# Reshaping a minibinder against NlpE

The surface this binder covers on NlpE, a copper resistance protein from Xanthomonadaceae, is a stretch of beta strands bordered by a helix and several loops. It mixes small residues with larger hydrophobic ones and a scattering of polar groups. The binder, 79 residues long, meets it mainly through its second helix, with further contacts from two strands and some loops.

Target sequence: MNGKATILGVLAAVAAGLPAAPARARDACLVGSWSPVGNGAAEWVQRQAPGMKMMVTQQVATLRLGADGHYSLQSQVRAEAGNEGRSARSDGTFSARGSWSSADGKLTLAPTASTTDGKVELGAGNGPTTGFALPKSGAQATIHEYACKGDVLETRMPIPGVADPIVQRYRRQ

Starting binder: MSSSKRIRTRIPVIEFEGGYLRVSYIEAYVDDDDDDEEYRAKLKEALKNMGVSIDVSGLSDDQEEILIMMVMLFYLLRI

Structure prediction before any mutation:
């Protein structure tokens, strides 16, 4: 007798009402200042060209993700690369600031200002070096898959047609 | 269209498109007498597209390859 909407409609409406209020603001885990562990970009570049050795010899960097949705990145990196008889050495700084967001396991960095300063020096043994300024890059948004838990952040940038993504790990400062 | 070509060298080149990374490759092949000029032209175009707009004449192929790799590293550091 009692097959009316009372049994289904009431319970279904209550359940539907509860799930409709999830928080979907920026992931609170991401908020903070982060230091890279290793250099995922260099590791990825090394894997793409195994006949050439590449090594980051110094790195100081901070990624700051503010609760207010602003971000900044300051990075200084020294690197070396080479094969038989040829070498390169670089020292560069990069800074950016802008906005960040997160949704659906993705971290978006949207810079509004950036700087790149530094150079690459090419050498051949004890001979003279030739220097090239690091090119400036535009303020481009980037989208990263991420996992954030406690003091550990990992980002992944998958690349279509390439087996290995670029993976960067961070520790909370 | 044969799979008989053997790769002598392969240099990855990156680009950003819509917040995502794309990779293409510049390849030179063993036993291809005419590929050196085309290969060198592709290396120079890649450097130009990455924002290296200086005169790279006088560099060896190995030096241009190393330069591409170093510039690519710093290009990627913004992520």
């Amino acid at each position: 007798m009692n097959g009316k909407a009372t049994i289904l409609g009431v319970l279904a409406a209550v359940a539907a009402g509860l799930p409709a209020a999830p928080a979907r603001a920026r992931d609170a885990c991401l908020v903070g200042s982060w230091s890279p562990v290793g250099n995922g970009a260099a590791e990825w570049v090394q894997r793409q060209a195994p006949g050439m050795k590449m090594m980051v010899t110094q790195q100081v960097a901070t990624l700051r993700l503010g609760a207010d949705g602003h971000y900044s990145l300051q990075s200084q990196v020294r690197a070396e690369a080479g094969n038989e008889g040829r070498s390169a050495r670089s020292d560069g700084t990069f800074s950016a600031r802008g906005s960040w967001s997160s949704a659906d396991g993705k971290l978006t960095l949207a810079p509004t200002a950036s700087t790149t300063d530094g150079k690459v020096e090419l050498g051949a043994g004890n001979g003279p070096t030739t220097g090239f300024a690091l090119p400036k890059s535009g303020a481009q948004a980037t989208i990263h898959e991420y996992a954030c838990k406690g003091d550990v952040l990992e980002t992944r940038m998958p690349i279509p047609g390439v087996a290995d993504p670029i993976v960067q790990r961070y520790r909370r400062q | 269209m044969s799979s008989s070509k053997r790769i002598r060298t392969r240099i990855p080149v990156i680009e950003f498109e819509g917040g995502y990374l794309r990779v293409s490759y510049i390849e030179a092949y063993v036993d291809d007498d005419d590929d050196d000029e085309e290969y060198r032209a592709k290396l120079k175009e890649a450097l130009k597209n990455m924002g290296v707009s200086i005169d790279v004449s006088g560099l060896s192929d190995d030096q241009e390859e190393i330069l591409i790799m170093m510039v690519m590293l710093f290009y990627l550091l913004r992520i």

The structures and binding effects described here may be plausible, but all are computed rather than measured. Each mutant is built on the best design so far, the baseline, and compared with it. Swaps are always in the binder, and target residues are identified as such.

## Mutant 1

Val52 to Ala, Tyr75 to Gln, Leu76 to Thr and Arg78 to Val together score below the starting design. Ala52 no longer reaches target Pro135, and Gln75 only grazes target Ser137. Leu76 lies against target Ala41, Trp44 and Ile166, of which threonine keeps only the tryptophan. A backbone hydrogen bond to target Ile143 also disappears, so the cost probably reflects several small losses.

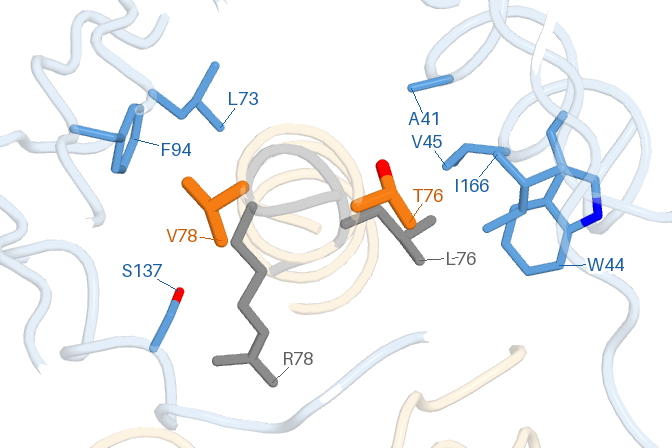
Leu76 to Thr and Arg78 to Val, with old side chains in gray, new ones in orange, and target residues including Trp44, Phe94 and Ile166 in blue. The close-ups each come from a single predicted structure, whose polar contacts are dashed; the text goes by what most predictions agree on, which may be fewer bonds.

## Mutant 2

With Glu65 to Phe and Leu73 to Ala, the modelled interface deteriorates. Phe65 picks up target Ala49 and Met52, but Ala73 gives up target Ala41 and Ala42, keeping only Met54. Bulk at position 73 seems to matter more than the added contact at 65.

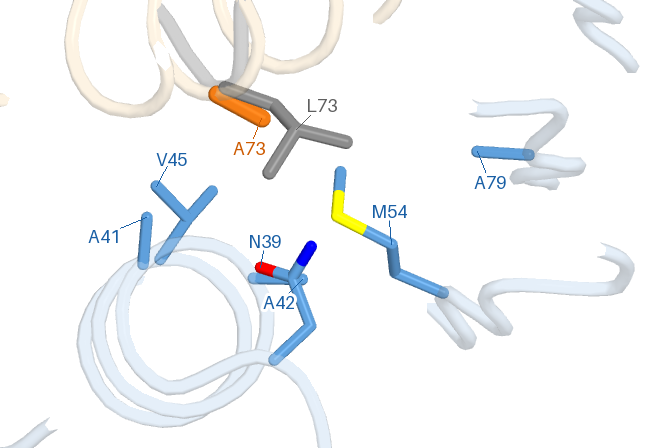
Leu73 to Ala beside target Ala41, Ala42 and Met54.

## Mutant 3

Asp62 to Asn and Glu65 to Gln score about level with the baseline, which stays in place. Asn62 rests against target Arg86 as the aspartate does, and Gln65 settles against target Met52. Neither negative charge appears essential in this setting.

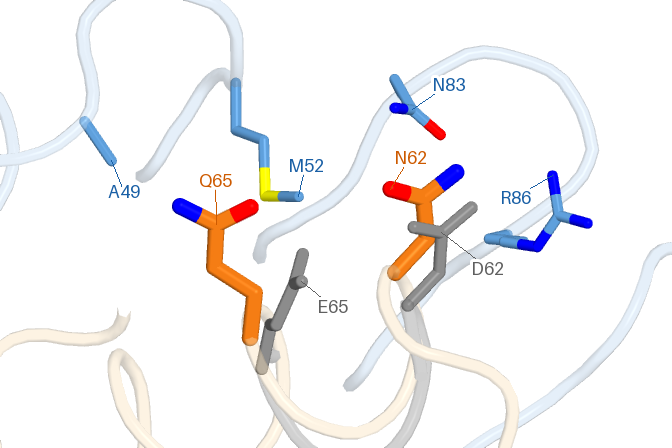
Asp62 to Asn and Glu65 to Gln near target Met52 and Arg86.

## Mutant 4

Pairing Met70 to Ala with Phe74 to Lys is computed to be highly unfavorable, and the binder can no longer be placed reliably. In the baseline, Met70 spreads across target residues 79 to 81, 88 to 90 and Val120, while Phe74 covers target Val77, Ser90, Gly92 and Leu134. Emptying one site while pushing a charge into the next is a likely explanation.

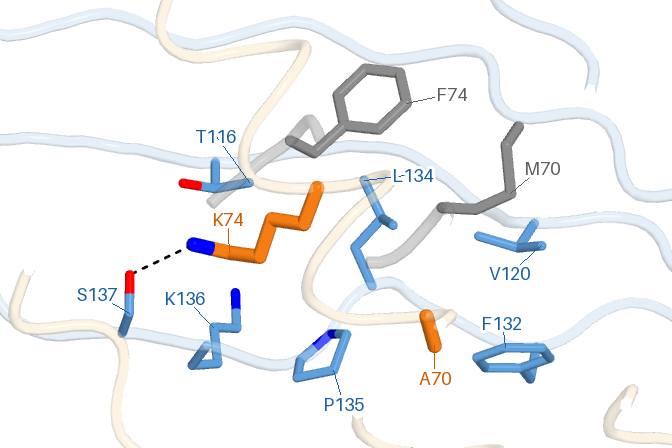
Met70 to Ala and Phe74 to Lys, with target Val120, Phe132 and Leu134.

## Mutant 5

The mutant carrying Val71 to Glu and Leu76 to Val is inferior by the score. Glu71 still touches target Pro135, though a carboxylate is a poor partner for that nonpolar ring. The shorter Val76 keeps target Ala41 and Ile166 but loses Trp44. Either swap could be responsible.

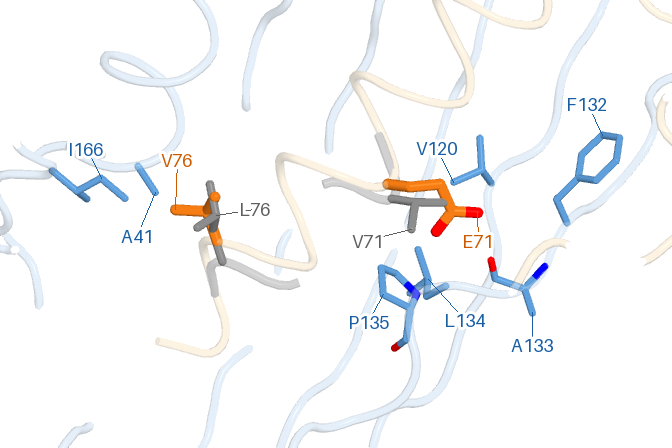
Val71 to Glu and Leu76 to Val, with target Ala41, Pro135 and Ile166.

## Mutant 6

After Tyr20 to Phe, Glu65 to Asp, Met72 to Lys and Phe74 to Gln, the modelled interface deteriorates sharply. Gln74 makes hydrogen bonds to target Ser90 and the backbone of target Val77 and Gly92, but the binder shifts. Its residues 19 and 20 let go of target Ile143, and Lys72 scarcely reaches target Val45, where the methionine sits. The new polar contacts apparently cannot make up for this disruption.

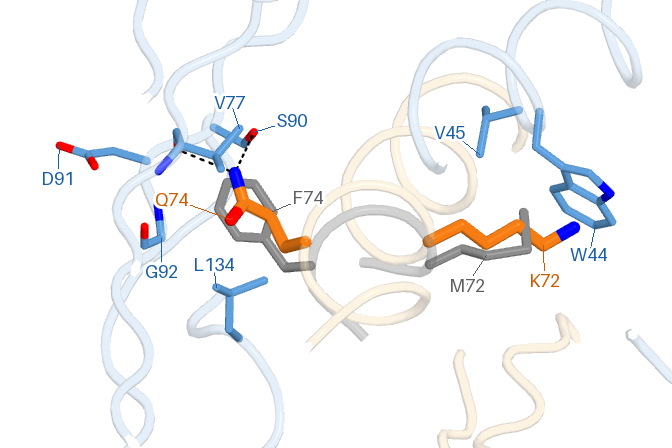
Met72 to Lys and Phe74 to Gln, with target Val45, Val77, Ser90 and Gly92.

## Mutant 7

Tyr25 to Arg, Gln63 to Phe, Glu65 to Trp and Leu76 to His score far below the baseline. No trustworthy arrangement emerges, so only the old contacts offer clues. Tyr25 hydrogen-bonds to target Gln48, and Leu76 occupies a hydrophobic spot by target Trp44 that may suit histidine poorly. The other two positions hardly touch the target, though large rings there could also interfere.

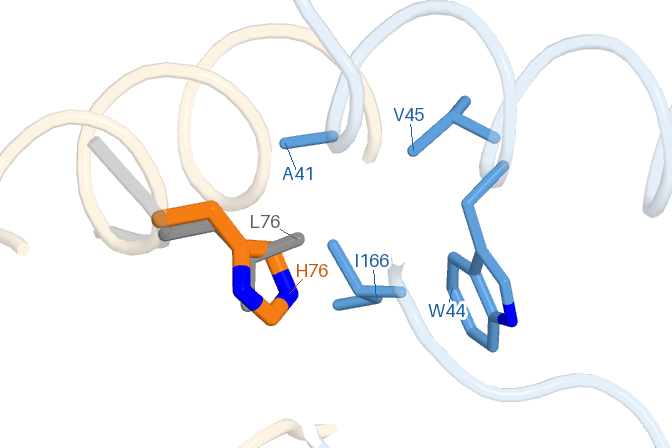
Leu76 to His, with target Ala41, Trp44, Val45 and Ile166.

## Mutant 8

Combining Phe16 to Lys, Phe74 to Lys and Arg78 to Gln is far inferior by the score, again leaving the binder's placement uncertain. Two rings give way to charges, including Phe16, which ordinarily lies on target Gln140, Thr142 and Met157. Lys74 is shared with mutant 4, which casts suspicion on it without isolating it.

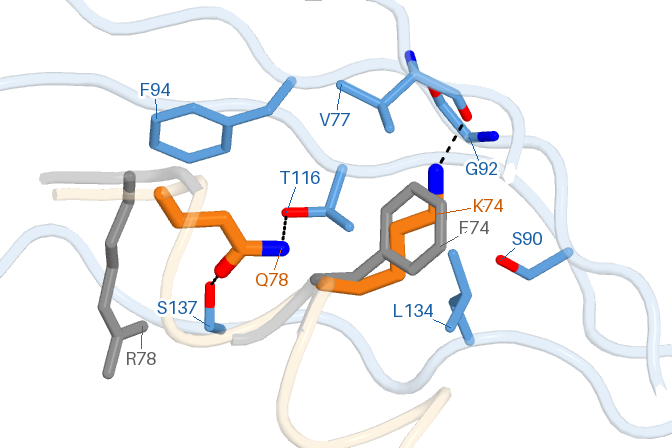
Phe74 to Lys and Arg78 to Gln, with target Val77, Ser90, Phe94 and Leu134.

## Mutant 9

With Ile54 to Glu, Ser60 to Glu, Leu73 to Phe and Leu76 to Phe, the modelled interface improves, and all four swaps enter the baseline. Phe73 keeps the leucine's partners and extends to target Asn39, Val56, Val77 and Ala79. Phe76 retains target Trp44 and Ile166 while trading Ala41 for Met157 and Ile159. The rings plausibly fill hydrophobic space that leucine leaves open, consistent with the poorer showing of smaller residues at both positions.

Polar contacts may share the credit. Glu54 hydrogen-bonds to the backbone of target Ala133, binder Asp62 forms a salt bridge with target Arg86, and binder Val23 gains a backbone hydrogen bond with target Pro160. Glu60 stays peripheral.

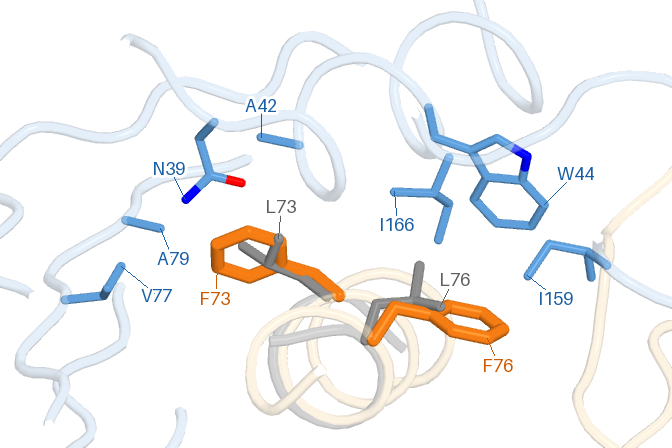
Leu73 to Phe and Leu76 to Phe among target Asn39, Trp44, Val77, Ile159 and Ile166.

## Mutant 10

Arg22 to Leu, Gly51 to His, Asp62 to Leu and Arg78 to Pro are computed to be strongly unfavorable, and yield no dependable model of the complex. The swaps remove the salt bridge to target Arg86 and the side chains that meet target Pro160, Phe94 and Ser137. Proline, lacking a backbone NH, may also distort the end of the helix.

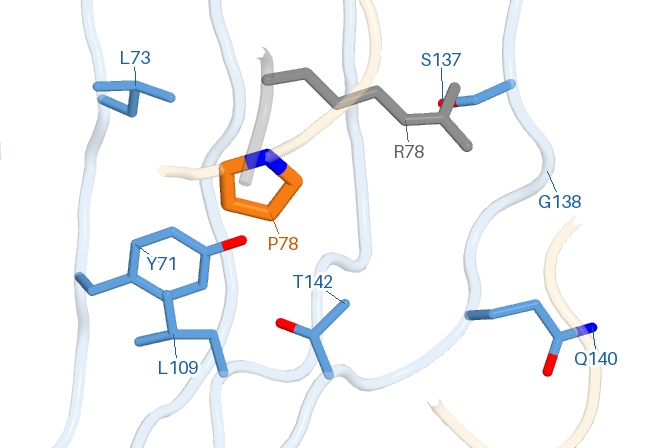
Arg78 to Pro, with target Ser137, Gly138, Gln140 and Thr142.

## Mutant 11

Leu21 to Val, Met70 to Tyr and Phe76 to Tyr score below the baseline. The contacts do not readily explain this: Val21 remains marginal, Tyr70 adds hydrogen bonds to the target backbone, and Tyr76 keeps the same partners. Binder Phe74 does lose target Val77, and burying two hydroxyls may cost more than it returns.

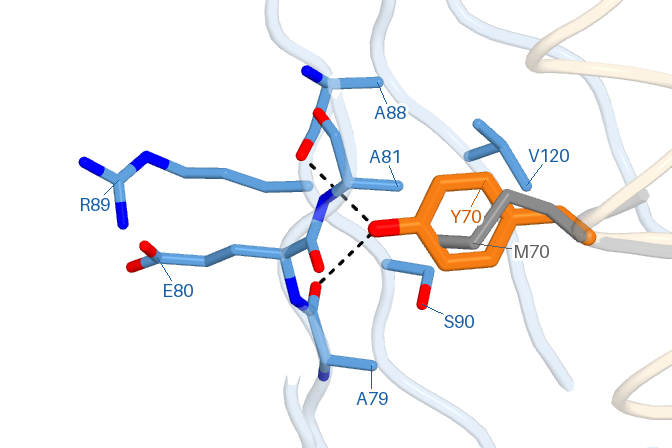
Met70 to Tyr against target Ala79, Glu80, Ala81, Ala88 and Val120.

## Mutant 12

The combination of Val56 to Lys, Asp62 to Asn and Met72 to Gln is inferior by the score. Lys56 leaves target Phe132, Gln72 leaves target Trp44, and the binder's second strand loses its hold on target Pro160. Asn62 still contacts target Arg86, but without the salt bridge. That swap is tolerated in mutant 3, whose baseline has no such bridge to lose, so both charge and hydrophobic contact may matter here.

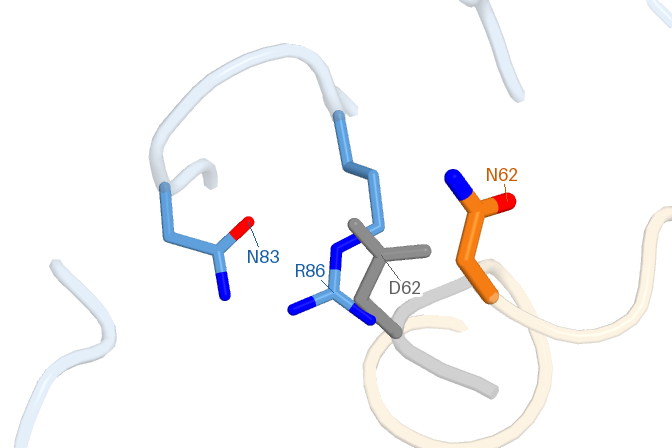
Asp62 to Asn beside target Asn83 and Arg86.

## Mutant 13

Phe74 to Asn with Arg78 to Gln scores above the baseline and replaces it. Asn74 gives up target Val77 but hydrogen-bonds to target Ser90 and lies against Phe94 and Leu134. Gln78 stays on target Phe94 and makes hydrogen bonds to target Thr116 and the backbone of Pro135 and Ser137.

Neutral amides can both donate and accept hydrogen bonds, which probably suits this patch of hydroxyls and exposed backbone. Position 74 evidently need not be aromatic. The earlier results with lysine and glutamine there may reflect length, charge or the surrounding swaps, and Gln78 now looks an unlikely culprit in mutant 8.

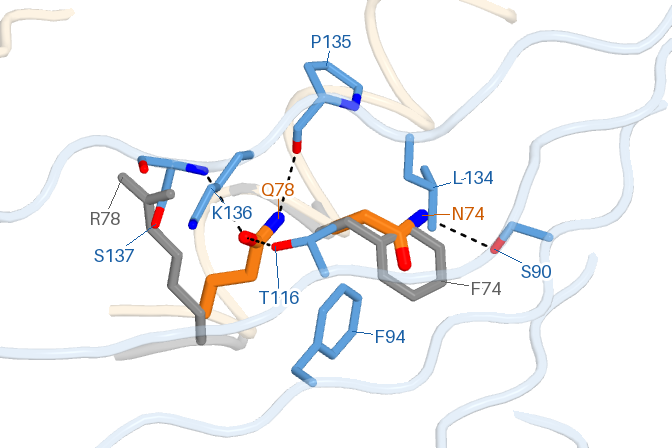
Phe74 to Asn and Arg78 to Gln, with target Ser90, Phe94, Thr116, Pro135 and Ser137.

## Mutant 14

Glu64 to Leu, Met69 to Val and Leu77 to Asn are computed to be favorable, and all three are carried forward. Asn77 exchanges contact with target Val77 for a hydrogen bond to target Asn39, while staying against Phe94. Val69 keeps target Met52 but releases Val45 and Ala49, and binder Pro12 now meets target Gln48 and Ala49. Position 64 has no lasting contact before or after. The new hydrogen bond is an appealing explanation, though its effect cannot be separated from the rest.

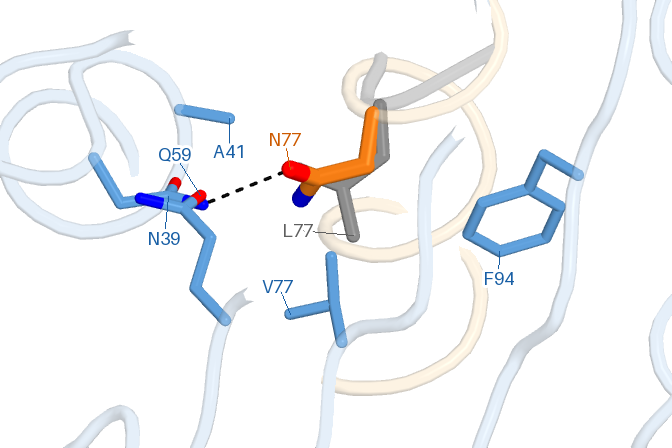
Leu77 to Asn near target Asn39, Val77 and Phe94.

## Mutant 15

Asp34 to Glu, Met70 to Leu and Ile79 to Gln leave the score essentially unchanged and are not kept. Leu70 loses target Ala79 and Glu80 but covers the rest of the methionine's site. Gln79 keeps target Thr142 and Met157 and adds a hydrogen bond to Ser137, while position 34 stays out of the interface. Small gains and losses may cancel.

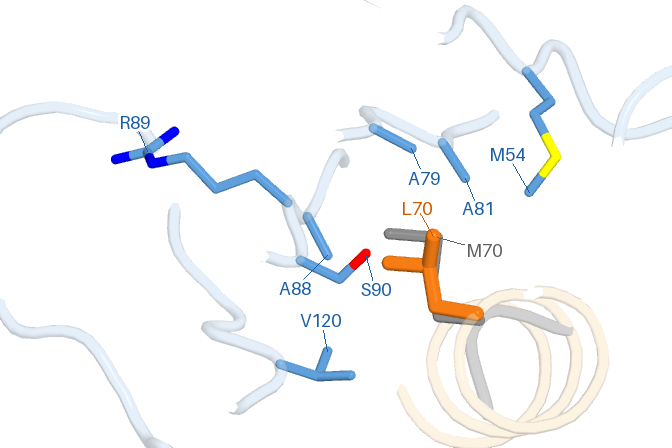
Met70 to Leu, with target Ala81, Ala88, Ser90 and Val120.

## The final design and what the target favors

The best design is mutant 14, which scores far above the start and has a confidently predicted interface. It carries Ile54 to Glu, Ser60 to Glu, Glu64 to Leu, Met69 to Val, Leu73 to Phe, Phe74 to Asn, Leu76 to Phe, Leu77 to Asn and Arg78 to Gln.

Final binder: MSSSKRIRTRIPVIEFEGGYLRVSYIEAYVDDDDDDEEYRAKLKEALKNMGVSEDVSGLEDDQLEILIVMVMFNYFNQI

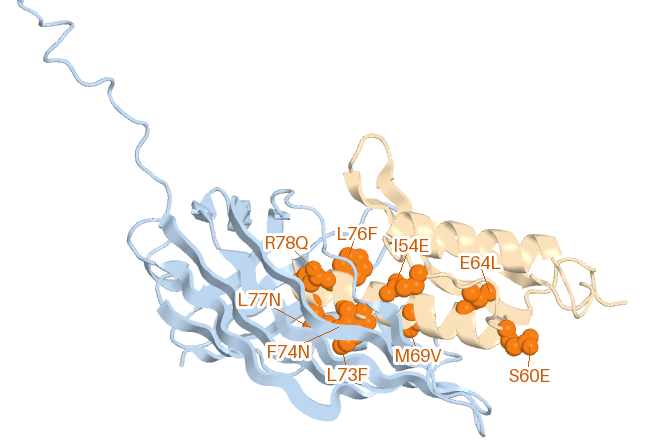
The final complex, with the target in pale blue, the binder in pale orange, and side chains that differ from the start as orange spheres.

Because the swaps come in groups, preferences at single positions are inferences. The predictions favor a binder whose second helix carries the interface through substantial hydrophobic side chains. Methionine at 70 lies across the target's strands, with leucine apparently tolerated. Phenylalanine at 73 bridges the target's helix and strands, and another at 76 sits among target Trp44, Met157, Ile159 and Ile166.

Beside that core, the predictions favor neutral amides with partners in reach: Asn74 for target Ser90, Asn77 for target Asn39, and Gln78 for target Thr116 and the nearby loop backbone. They also favor keeping binder Asp62 opposite target Arg86, and nonpolar residues at 56 and 72 against target Phe132 and Trp44.

The changes to avoid, on these predictions, are alanine at 70 or 73, smaller or more polar residues at 76, lysine at 74, polar residues at 72 and proline at 78. Extra hydrogen bonds are no guarantee, as the mutants with Tyr70 and Gln74 show. They seem to help when the side chain fits and the hydrophobic core stays seated.